# A minibinder series against rice CML23

The target was the putative calcium-binding protein CML23 from Oryza sativa subsp. japonica.

Target sequence: MVASDEFRRVFGSFDQDGDGKISATELRLCVKASLGEDMPDEEVQALMALADTDGDGLLDEEEFVRLVTEMEADGDEEEDDDDETCRCLREAFAMYEMEGRGCITPLSLKLMLSKLGTHLDVAECQAMICRFDMNGDGVLTFDEFKTMMMA

Starting binder: SPSAEARRRFVLVYLAIVAVKAAKRGYFSRREWRLIRRILRNARRLGVDLDKLIKKLEKFAKKVPGAEEVIERIKEIIREVKAEPPQ

Here is the predicted structure of the unmutated complex.
């Protein structure tokens, strides 16, 4: 059975007016029925914003089916998680390094922490890096950063 | 401990970056949610103060319009991880 046929049945059961459209509240219920996921309000709003091309606050059946199919496919990609996990983490790491040097330096860490309201001097940031700097060169490489975050 | 505090600060910067990215896209990847949970479980195991992490995220949310809903969801995940049984 094609999963999209099941998603269309679920959509139809929540389309109370029969007008081919569902609200954000109904979307939460449809996703729970379709994928077994209990979504927070933030996720529901994000999904509505992504899929609501008309800007009317409602989704039609095709938009719903496309949305949950994409959500299901994203979950199925978990089997390749380690490679994609490294990609996601490397993208965050690139924001840390700021100057394309391939590592987190005491200065780049200080600047990032300052944006978050933590004001450390360079020596304090250096001490933070030293705790996880396995090769002792005063900076944090991606591999050291990954180990720190996920070990 | 000094190592746990340093780890909390690195985790905070990561969560802030992810929150901004997710707010720009208008949705969260399931893969990103699973990575966040894995990172938070590791941080909890290593003694990171998750309550202080939540407080710092609250302060960050005030500075980034449009990221409030995303950050509230991240805070909820932190609470869920905090409530999990120890491994």
């Amino acid at each position: 059975m094609v999963a999209s046929d099941e998603f269309r049945r679920v959509f139809g059961s929540f389309d109370q007016d029969g007008d081919g459209k569902i609200s954000a509240t109904e979307l939460r219920l449809c996703v729970k029925a379709s994928l077994g996921e209990d979504m927070p309000d933030e996720e529901v709003q994000a999904l509505m914003a992504l899929a609501d091309t008309d800007g009317d606050g409602l989704l039609d059946e095709e938009e719903f089916v496309r949305l949950v199919t994409e959500m299901e496919a994203d979950g199925d990609e978990e089997e390749d998680d380690d490679d994609e996990t490294c990609r996601c983490l490397r993208e965050a790491f690139a924001m840390y390094e700021m100057e394309g040097r391939g590592c987190i330096t005491p200065l780049s860490l200080k600047l990032m922490l300052s944006k978050l309201g933590t004001h450390l001097d360079v020596a304090e940031c250096q001490a933070m890096i030293c705790r996880f700097d396995m090769n002792g060169d005063g900076v944090l490489t991606f591999d050291e950063f990954k180990t720190m975050m996920m070990a | 401990s000094p190592s746990a505090e340093a780890r909390r600060r690195f985790v905070l910067v990561y969560l802030a970056i992810v929150a901004v990215k997710a707010a720009k896209r208008g949705y969260f990847s399931r893969r990103e949610w699973r990575l966040i949970r894995r990172i938070l479980r590791n941080a909890r195991r290593l003694g990171v103060d998750l309550d202080k992490l939540i407080k710092k995220l609250e302060k960050f949310a005030k500075k980034v319009p449009g990221a409030e809903e995303v950050i509230e969801r991240i805070k909820e995940i932190i609470r869920e991880v905090k409530a999990e049984p120890p491994q």

All structures, and all gains, losses and ties in binding, were computed rather than measured.

## Mutant 1

The first mutant combined Ser3→Asp, Arg9→Tyr, Glu69→Arg and Glu72→Arg. On binder helix 1, Ser3 had grazed target Arg131 and Phe132, and Arg9 had rested on target Leu120 and Met128. Neither helix 4 glutamate had a steady partner.

The predicted change in binding was a slight increase, and this became the working design. Asp3 formed a salt bridge with target Arg131, while Tyr9 kept the arginine's partners and added target Leu113 and Thr118. A ring probably suited this largely nonpolar patch, though its effect could not be separated from the rest. The new arginines made no lasting contact.

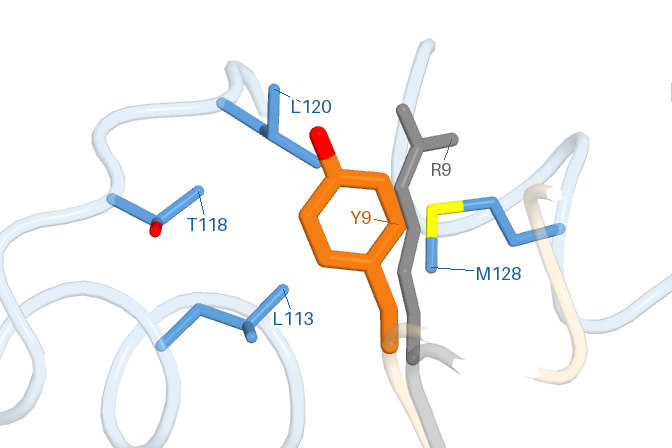
Arg9→Tyr, with the old side chain gray, the new one orange, and target Leu113, Thr118, Leu120 and Met128 blue. Dashes in these pictures mark polar contacts in a single prediction; the text follows the consensus of the predictions, so the two can differ.

## Mutant 2

Tyr9→Leu, Phe10→Leu and Ile17→Ala all fell on helix 1. Next to Tyr9, Phe10 had occupied a pocket of target Tyr96, Leu109, Met128, Ile129, Phe132, Leu140 and Met148. Ile17 had covered target Ala92, Met95, Tyr96 and Met112.

Binding was predicted to be essentially unaffected, and the working design stood. Leu9 lost target Leu120, Leu10 kept most of the pocket, and Ala17 retained target Ala92 and Met95. The smaller side chains apparently preserved enough hydrophobic packing.

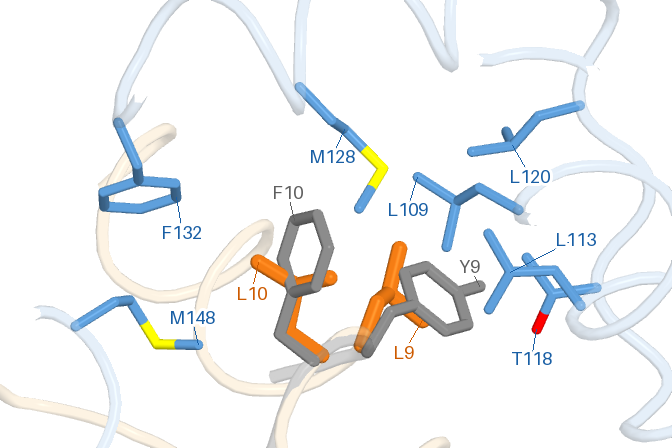
Phe10→Leu and Tyr9→Leu with target Leu109, Leu113, Thr118, Leu120, Met128, Phe132 and Met148.

## Mutant 3

Next came Pro2→Asp, Tyr9→Val and Asn42→Leu. Pro2 had leaned on target Arg131, and Tyr9 on the patch around target Leu120. Asn42, on helix 2, had hydrogen-bonded to the backbone of target Met149.

Far weaker binding was computed, and the mutant was dropped. It could not be placed reliably, so no contacts explained the loss, although leucine cannot make asparagine's side-chain hydrogen bond and valine favors helices poorly.

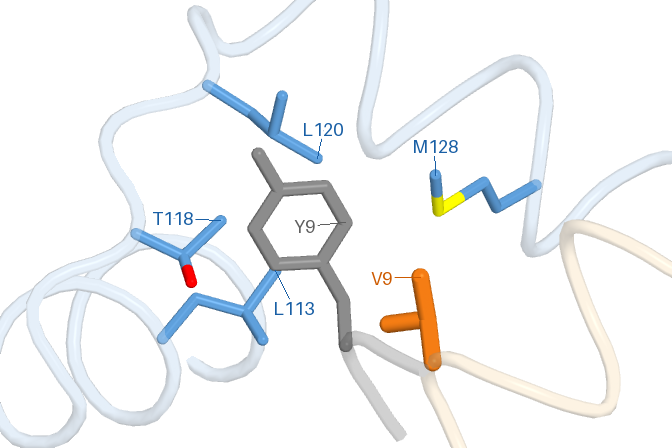
Tyr9→Val with target Leu113, Thr118, Leu120 and Met128.

## Mutant 4

This mutant carried Val13→Leu, Phe28→Leu, Trp33→Lys and Lys56→Leu. Val13, on helix 1, had sat among target Tyr96, Met112, Leu113 and Leu116, and Lys56, on helix 3, had hydrogen-bonded to target Thr118. Loop residue Phe28 and helix 2 residue Trp33 had no steady partners.

The prediction showed no real change in binding, and nothing was kept. Leu13 met the same neighbors as valine, Lys33 paired with target Glu37 and Glu43, and Leu56 gave up the hydrogen bond. Gains and losses may have cancelled.

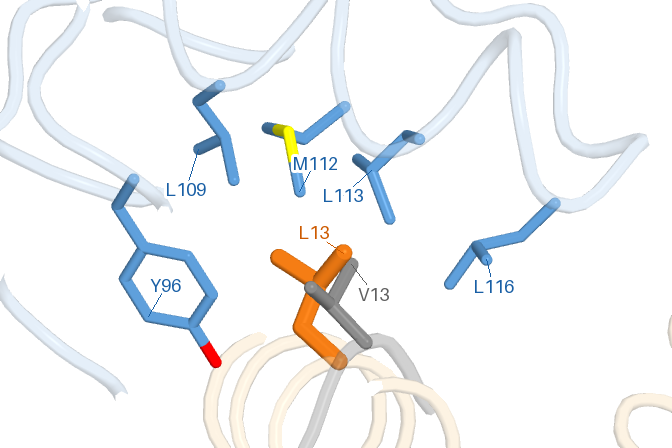
Val13→Leu with target Tyr96, Leu109, Met112, Leu113 and Leu116.

## Mutant 5

Phe10→Ile altered the pocket residue, alongside Gly26→Gln and Leu35→Met. In the loop, Gly26 had brushed target Ala46, while on helix 2, Leu35 had lain against target Cys88, Leu89 and Met150.

Modelled binding was left about the same, so the working design stayed. Ile10 lost target Leu109, Met128, Ile129 and Leu140 but reached Phe145. Met35 traded target Cys88 for Thr85, and Gln26 remained peripheral. The pocket seemed to tolerate another hydrophobic shape in this setting.

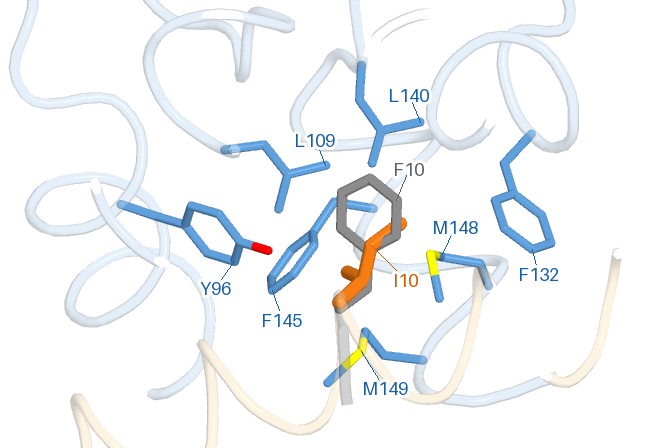
Phe10→Ile with target Tyr96, Leu109, Phe132, Leu140, Phe145, Met148 and Met149.

## Mutant 6

The substitutions were Val13→Ile, Ser29→Asn and Ile39→Arg. Val13 had faced the patch around target Met112, Ser29 in the loop had skimmed target Asp74, and Ile39 on helix 2 had touched target Met149.

Binding was computed to be weaker, and the mutant was set aside. Ile13 kept valine's partners, Asn29 hydrogen-bonded to target Asp74, and Arg39 reached target Thr85 and the Met149 backbone. However, the binder shifted, drawing its Phe10 off target Met128 and Ile129. A long, charged residue at position 39 may have fitted poorly against the methionine.

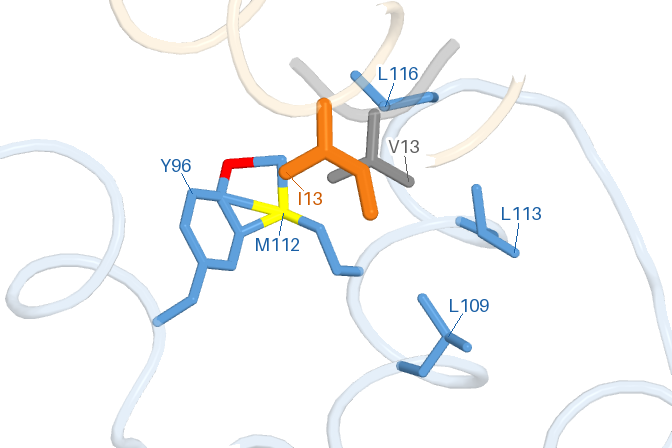
Val13→Ile with target Tyr96, Leu109, Met112, Leu113 and Leu116.

## Mutant 7

Asp3→Pro, Phe10→Leu, Tyr14→Leu and Tyr27→Arg came together. Asp3 had paired with target Arg131 and Phe10 had filled its pocket. A turn further along, Tyr14 had contacted target Leu89, Ala92 and Met149, and in the loop Tyr27 had met target Leu47.

The predicted change in binding was a large decrease, and the working design was retained. The new placement was too uncertain to interpret. Shrinking neighboring aromatics while removing a salt bridge plausibly left helix 1 poorly anchored.

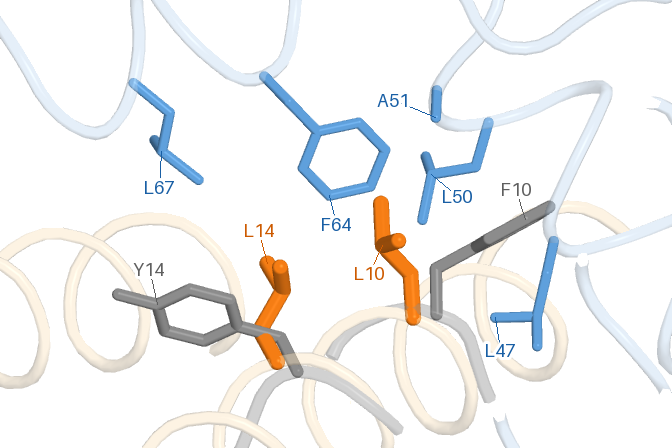
Phe10→Leu and Tyr14→Leu, with the old binder laid onto the new pose, beside target Leu47, Leu50, Ala51, Phe64 and Leu67.

## Mutant 8

Tyr14→Trp, Tyr27→Ile and Ile39→Tyr followed. Tyr14 and Ile39 had shared target Met149, and Tyr27 had rested on target Leu47.

Binding was predicted to be greatly diminished, and the mutant was discarded. Trp14 exchanged target Ala92 for Phe145, Ile27 moved to target Leu50, and Tyr39 added target Thr85 and Met150. The binder slid, breaking the hydrogen bond from its Arg7 to the target Met148 backbone. Enlarging both residues around Met149 may have crowded the site.

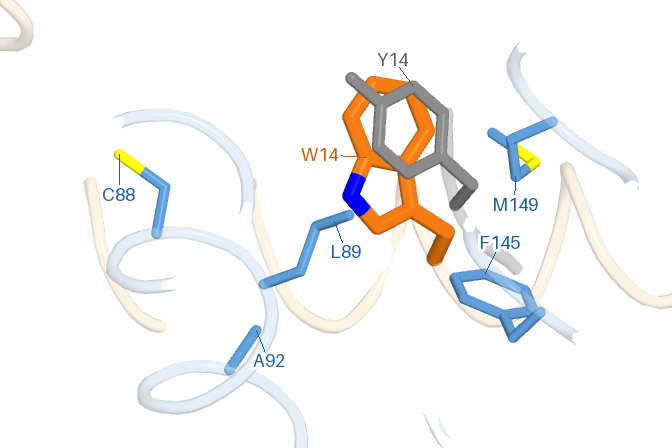
Tyr14→Trp with target Cys88, Leu89, Ala92, Phe145 and Met149.

## Mutant 9

Phe10→Tyr added a hydroxyl to the pocket residue, together with Lys24→Val and Arg30→His. Lys24 on helix 1 had no regular partner, whereas Arg30 on helix 2 had formed a salt bridge with target Glu37.

The calculation gave weaker binding, and the mutant was not kept. Tyr10 stayed in the pocket and hydrogen-bonded to the target Met128 backbone, but the binder shifted, and neither Val24 nor His30 engaged the target. The lost salt bridge or the polar group in a greasy pocket could have been responsible.

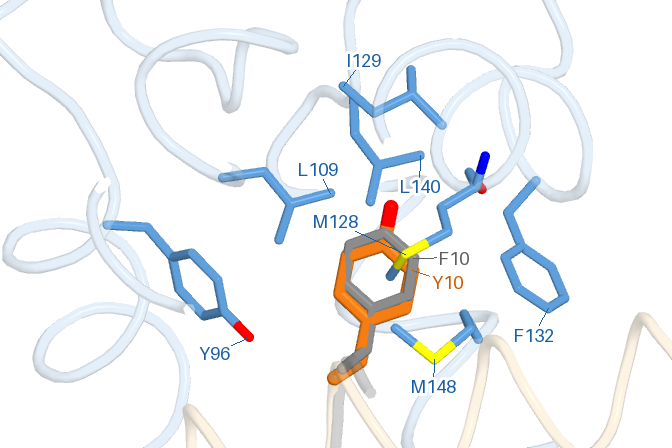
Phe10→Tyr with target Tyr96, Leu109, Met128, Ile129, Phe132, Leu140 and Met148.

## Mutant 10

Val13→Leu, Phe28→Leu and Lys56→Leu repeated mutant 4 with Trp33 left in place. Val13 had adjoined target Met112 and its neighbors, Phe28 had been unengaged, and Lys56 had bonded to target Thr118.

No appreciable change in binding was predicted, and the working design stood. In a shifted pose, Leu13 held only target Met112, while Leu28 grazed target Glu43 and Leu56 grazed target Thr118. The similar result for mutant 4 suggested that Lys33 had added little there.

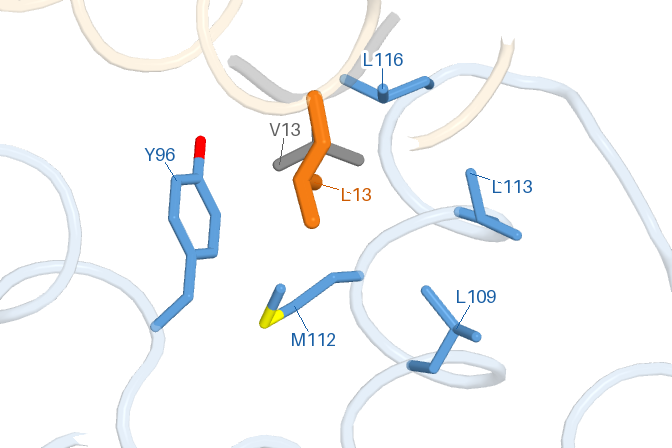
Val13→Leu with target Tyr96, Leu109, Met112, Leu113 and Leu116.

## Mutant 11

Ile39→Leu was joined by Arg69→Leu, Arg72→Gly and Arg73→His on helix 4. Ile39 had touched target Met149. Of the arginines, only Arg73 had approached the target, at Glu42.

Predicted binding was largely unaffected, and nothing was carried forward. Leu39 lay against target Met149 and Met150, and the new helix 4 residues made no stable contact. Leucine probably preserved the size and nonpolar character suited to position 39.

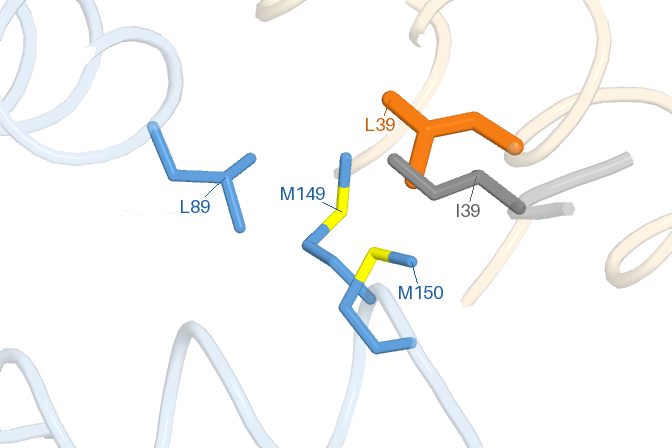
Ile39→Leu with target Leu89, Met149 and Met150.

## Mutant 12

This mutant introduced Arg7→Leu, Gly26→Trp and Tyr27→Trp. Arg7, on helix 1, had lain along target Phe132 and Met148, hydrogen-bonding to the latter's backbone. Gly26 and Tyr27 had bordered target Ala46 and Leu47, respectively.

Slightly weaker binding was computed, so the working design remained. Trp26 spread across target Met39, Pro40, Glu43, Leu47 and Met71, and Trp27 also met Met71. But the binder moved, and Leu7 lost both target Phe132 and the hydrogen bond. The added loop packing apparently did not repay the losses along helix 1.

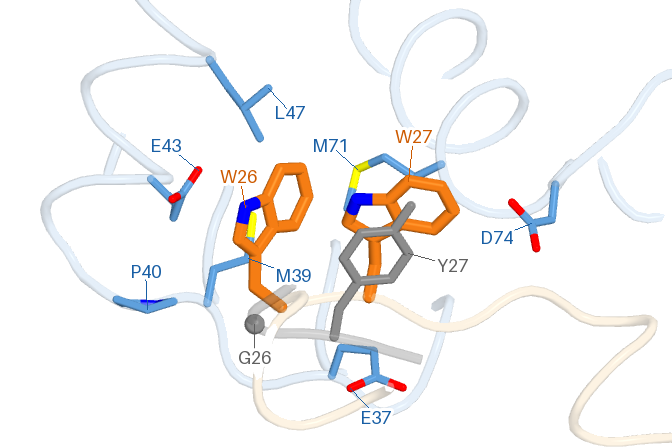
Gly26→Trp and Tyr27→Trp with target Glu37, Met39, Pro40, Glu43, Leu47, Met71 and Asp74.

## Mutant 13

Val13→Leu, Ile17→Ala and Phe28→Leu were combined. Val13 and Ile17, a helical turn apart, had both pressed on target Tyr96 and Met112, while Phe28 had no steady partner.

The predicted change in binding was an increase, and this became the working design. Leu13 kept valine's partners, Ala17 released target Met112, and the backbones of both hydrogen-bonded to target Tyr96, replacing its bond to binder Phe10. Leu28 only brushed target Glu43. Each substitution had appeared earlier without a gain, so the larger residue at 13 and the smaller one at 17 may have complemented each other.

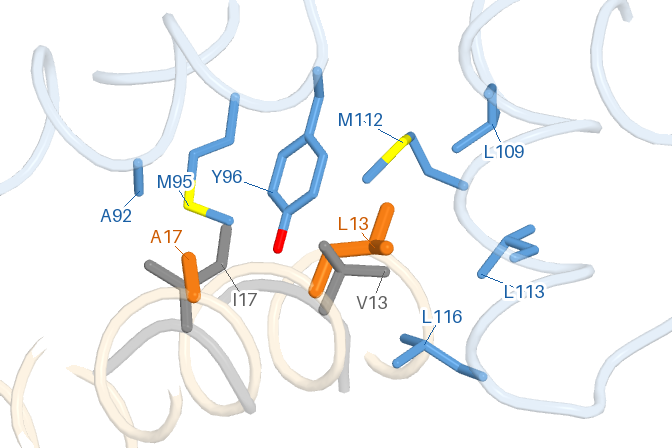
Val13→Leu and Ile17→Ala with target Ala92, Met95, Tyr96, Leu109, Met112, Leu113 and Leu116.

## Mutant 14

The next set was Leu28→Pro, Trp33→Lys and Phe60→Ala. Leu28 had skimmed target Glu43, Trp33 had by now settled against target Glu37, and Phe60 on helix 3 had touched target Leu116.

Binding was predicted to be enhanced, and the mutant became the working design. Pro28 stayed marginal, while Lys33 formed salt bridges with target Glu37 and Glu43. Ala60 still met target Leu116, and binder Lys59 and Lys63 gained contact around target Gly117. The smaller alanine may have let helix 3 approach. Lys33 suited the acidic patch, but the same bridges had brought no clear gain in mutant 4.

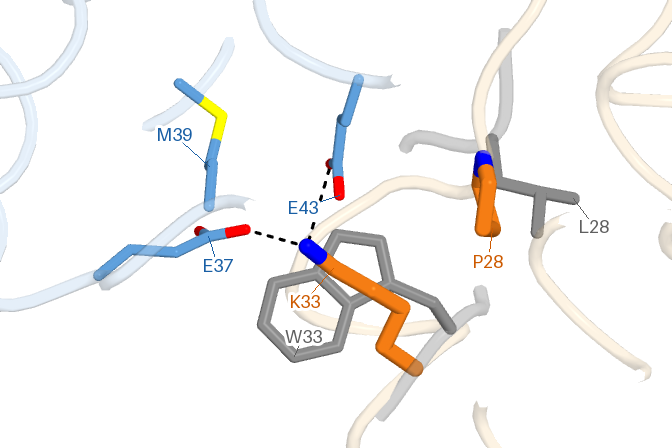
Trp33→Lys and Leu28→Pro with target Glu37, Met39 and Glu43.

## Mutant 15

This mutant carried Phe10→Leu, Val11→Leu, Lys63→Asn and Glu76→Lys. Phe10 had filled its pocket, Val11 had touched target Met149, and Lys63 had lain over target Lys115, Leu116 and Gly117. Glu76, on helix 4, had sat near the like charge of target Glu42.

Much weaker binding was computed, and the mutant was dropped. Leu10 left the Leu109 side of the target pocket for Phe145, Met148 and Met149. Leu11 kept target Met149, and Asn63 and Lys76 found no partners. Since Leu10 had been tolerated in mutant 2, the loss probably depended on the accompanying substitutions or the altered background.

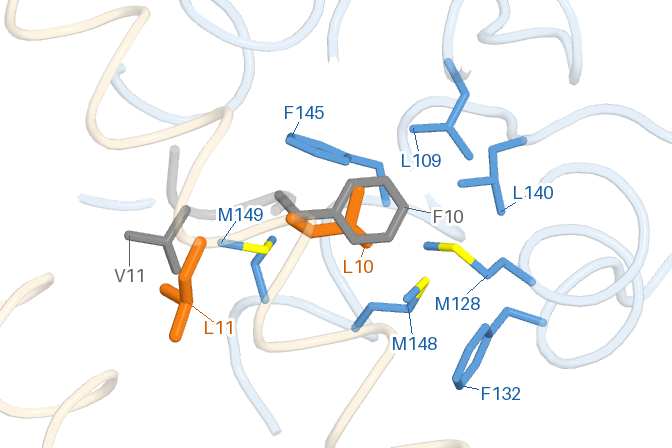
Phe10→Leu and Val11→Leu with target Leu109, Met128, Phe132, Leu140, Phe145, Met148 and Met149.

## Mutant 16

Tyr27→Arg, Arg72→Lys and Glu76→Arg were made together. Tyr27 had rested on target Glu43 and Leu47, and Arg72 and Glu76 had been near target Glu42.

The predicted change in binding was negligible, and the working design stayed. Arg27 paired with target Glu43 while keeping Leu47, Arg76 paired with target Glu42, and Lys72 was unengaged. Such peripheral salt bridges may barely repay the cost of shedding water.

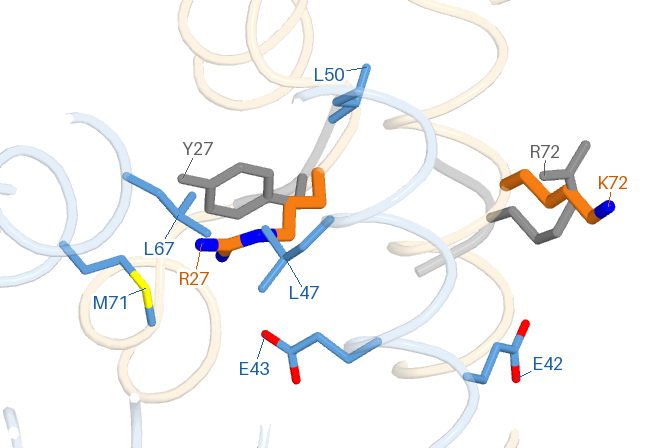
Tyr27→Arg and Arg72→Lys with target Glu42, Glu43, Leu47, Leu50, Leu67 and Met71.

## Mutant 17

The substitutions were Asp3→Ser, Leu13→Val, Tyr27→Arg and Pro28→Leu. Asp3 had paired with target Arg131, Leu13 had contacted target Tyr96, Met112 and Leu113, and both loop residues had bordered target Glu43.

Modelled binding was diminished, and the mutant was not adopted. Ser3 lost the salt bridge. Val13 kept the packing partners, but neither its backbone nor that of Ala17 bonded to target Tyr96. Arg27 touched target Leu47, and Leu28 remained marginal. The helix 1 losses offered a likely explanation, though no substitution was isolated.

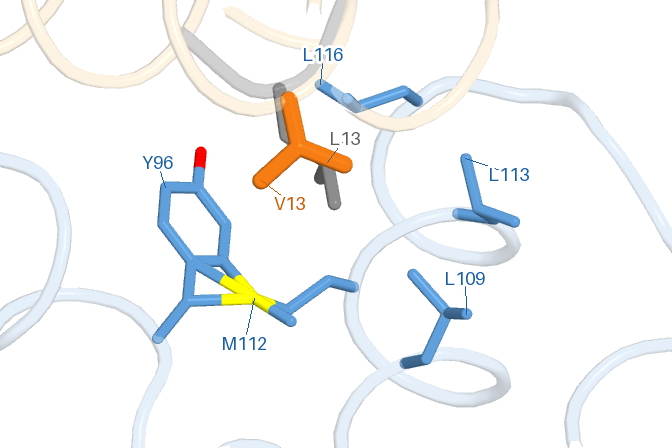
Leu13→Val with target Tyr96, Leu109, Met112, Leu113 and Leu116.

## What the target wants from a binder

Mutant 14 was the best design overall, with far better predicted binding than the start. It carried Ser3→Asp, Arg9→Tyr, Val13→Leu, Ile17→Ala, Phe28→Pro, Trp33→Lys, Phe60→Ala, Glu69→Arg and Glu72→Arg.

Final binder: SPDAEARRYFVLLYLAAVAVKAAKRGYPSRREKRLIRRILRNARRLGVDLDKLIKKLEKAAKKVPGAERVIRRIKEIIREVKAEPPQ

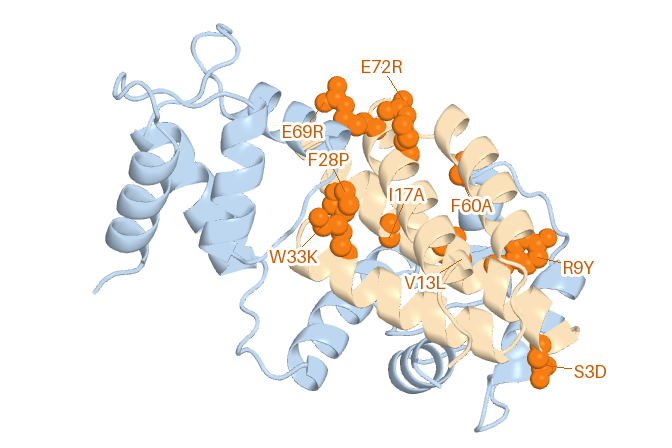
The final complex, with the target pale blue, the binder pale orange, and side chains that differ from the start as orange spheres.

The predictions favored a hydrophobic face on binder helix 1, with Tyr9 beside target Leu120, Phe10 in the pocket around target Phe132, and Tyr14 against target Leu89 and Met149. Leu13 paired with a small Ala17 around target Tyr96. At the edge of this face, Asp3 met target Arg131 and Arg7 bonded to the target Met148 backbone.

Elsewhere, the favored binder placed medium-sized nonpolar residues at 35 and 39, a hydrogen-bonding Asn42, and basic residues at 30 and 33 toward target Glu37 and Glu43. Near target Leu116 it had a small residue at 60 and lysine at 63.

Because substitutions came in groups, the cautions are tentative. The predictions disfavored shrinking binder Phe10 and Tyr14 together, enlarging positions 14 and 39 together, and sets that put arginine at 39 or tyrosine at 10. Aliphatic residues at 10 were tolerated only in some settings. Extra loop bulk and additional peripheral salt bridges brought no predicted gain, so the fit of helix 1 appeared to be the thing to protect.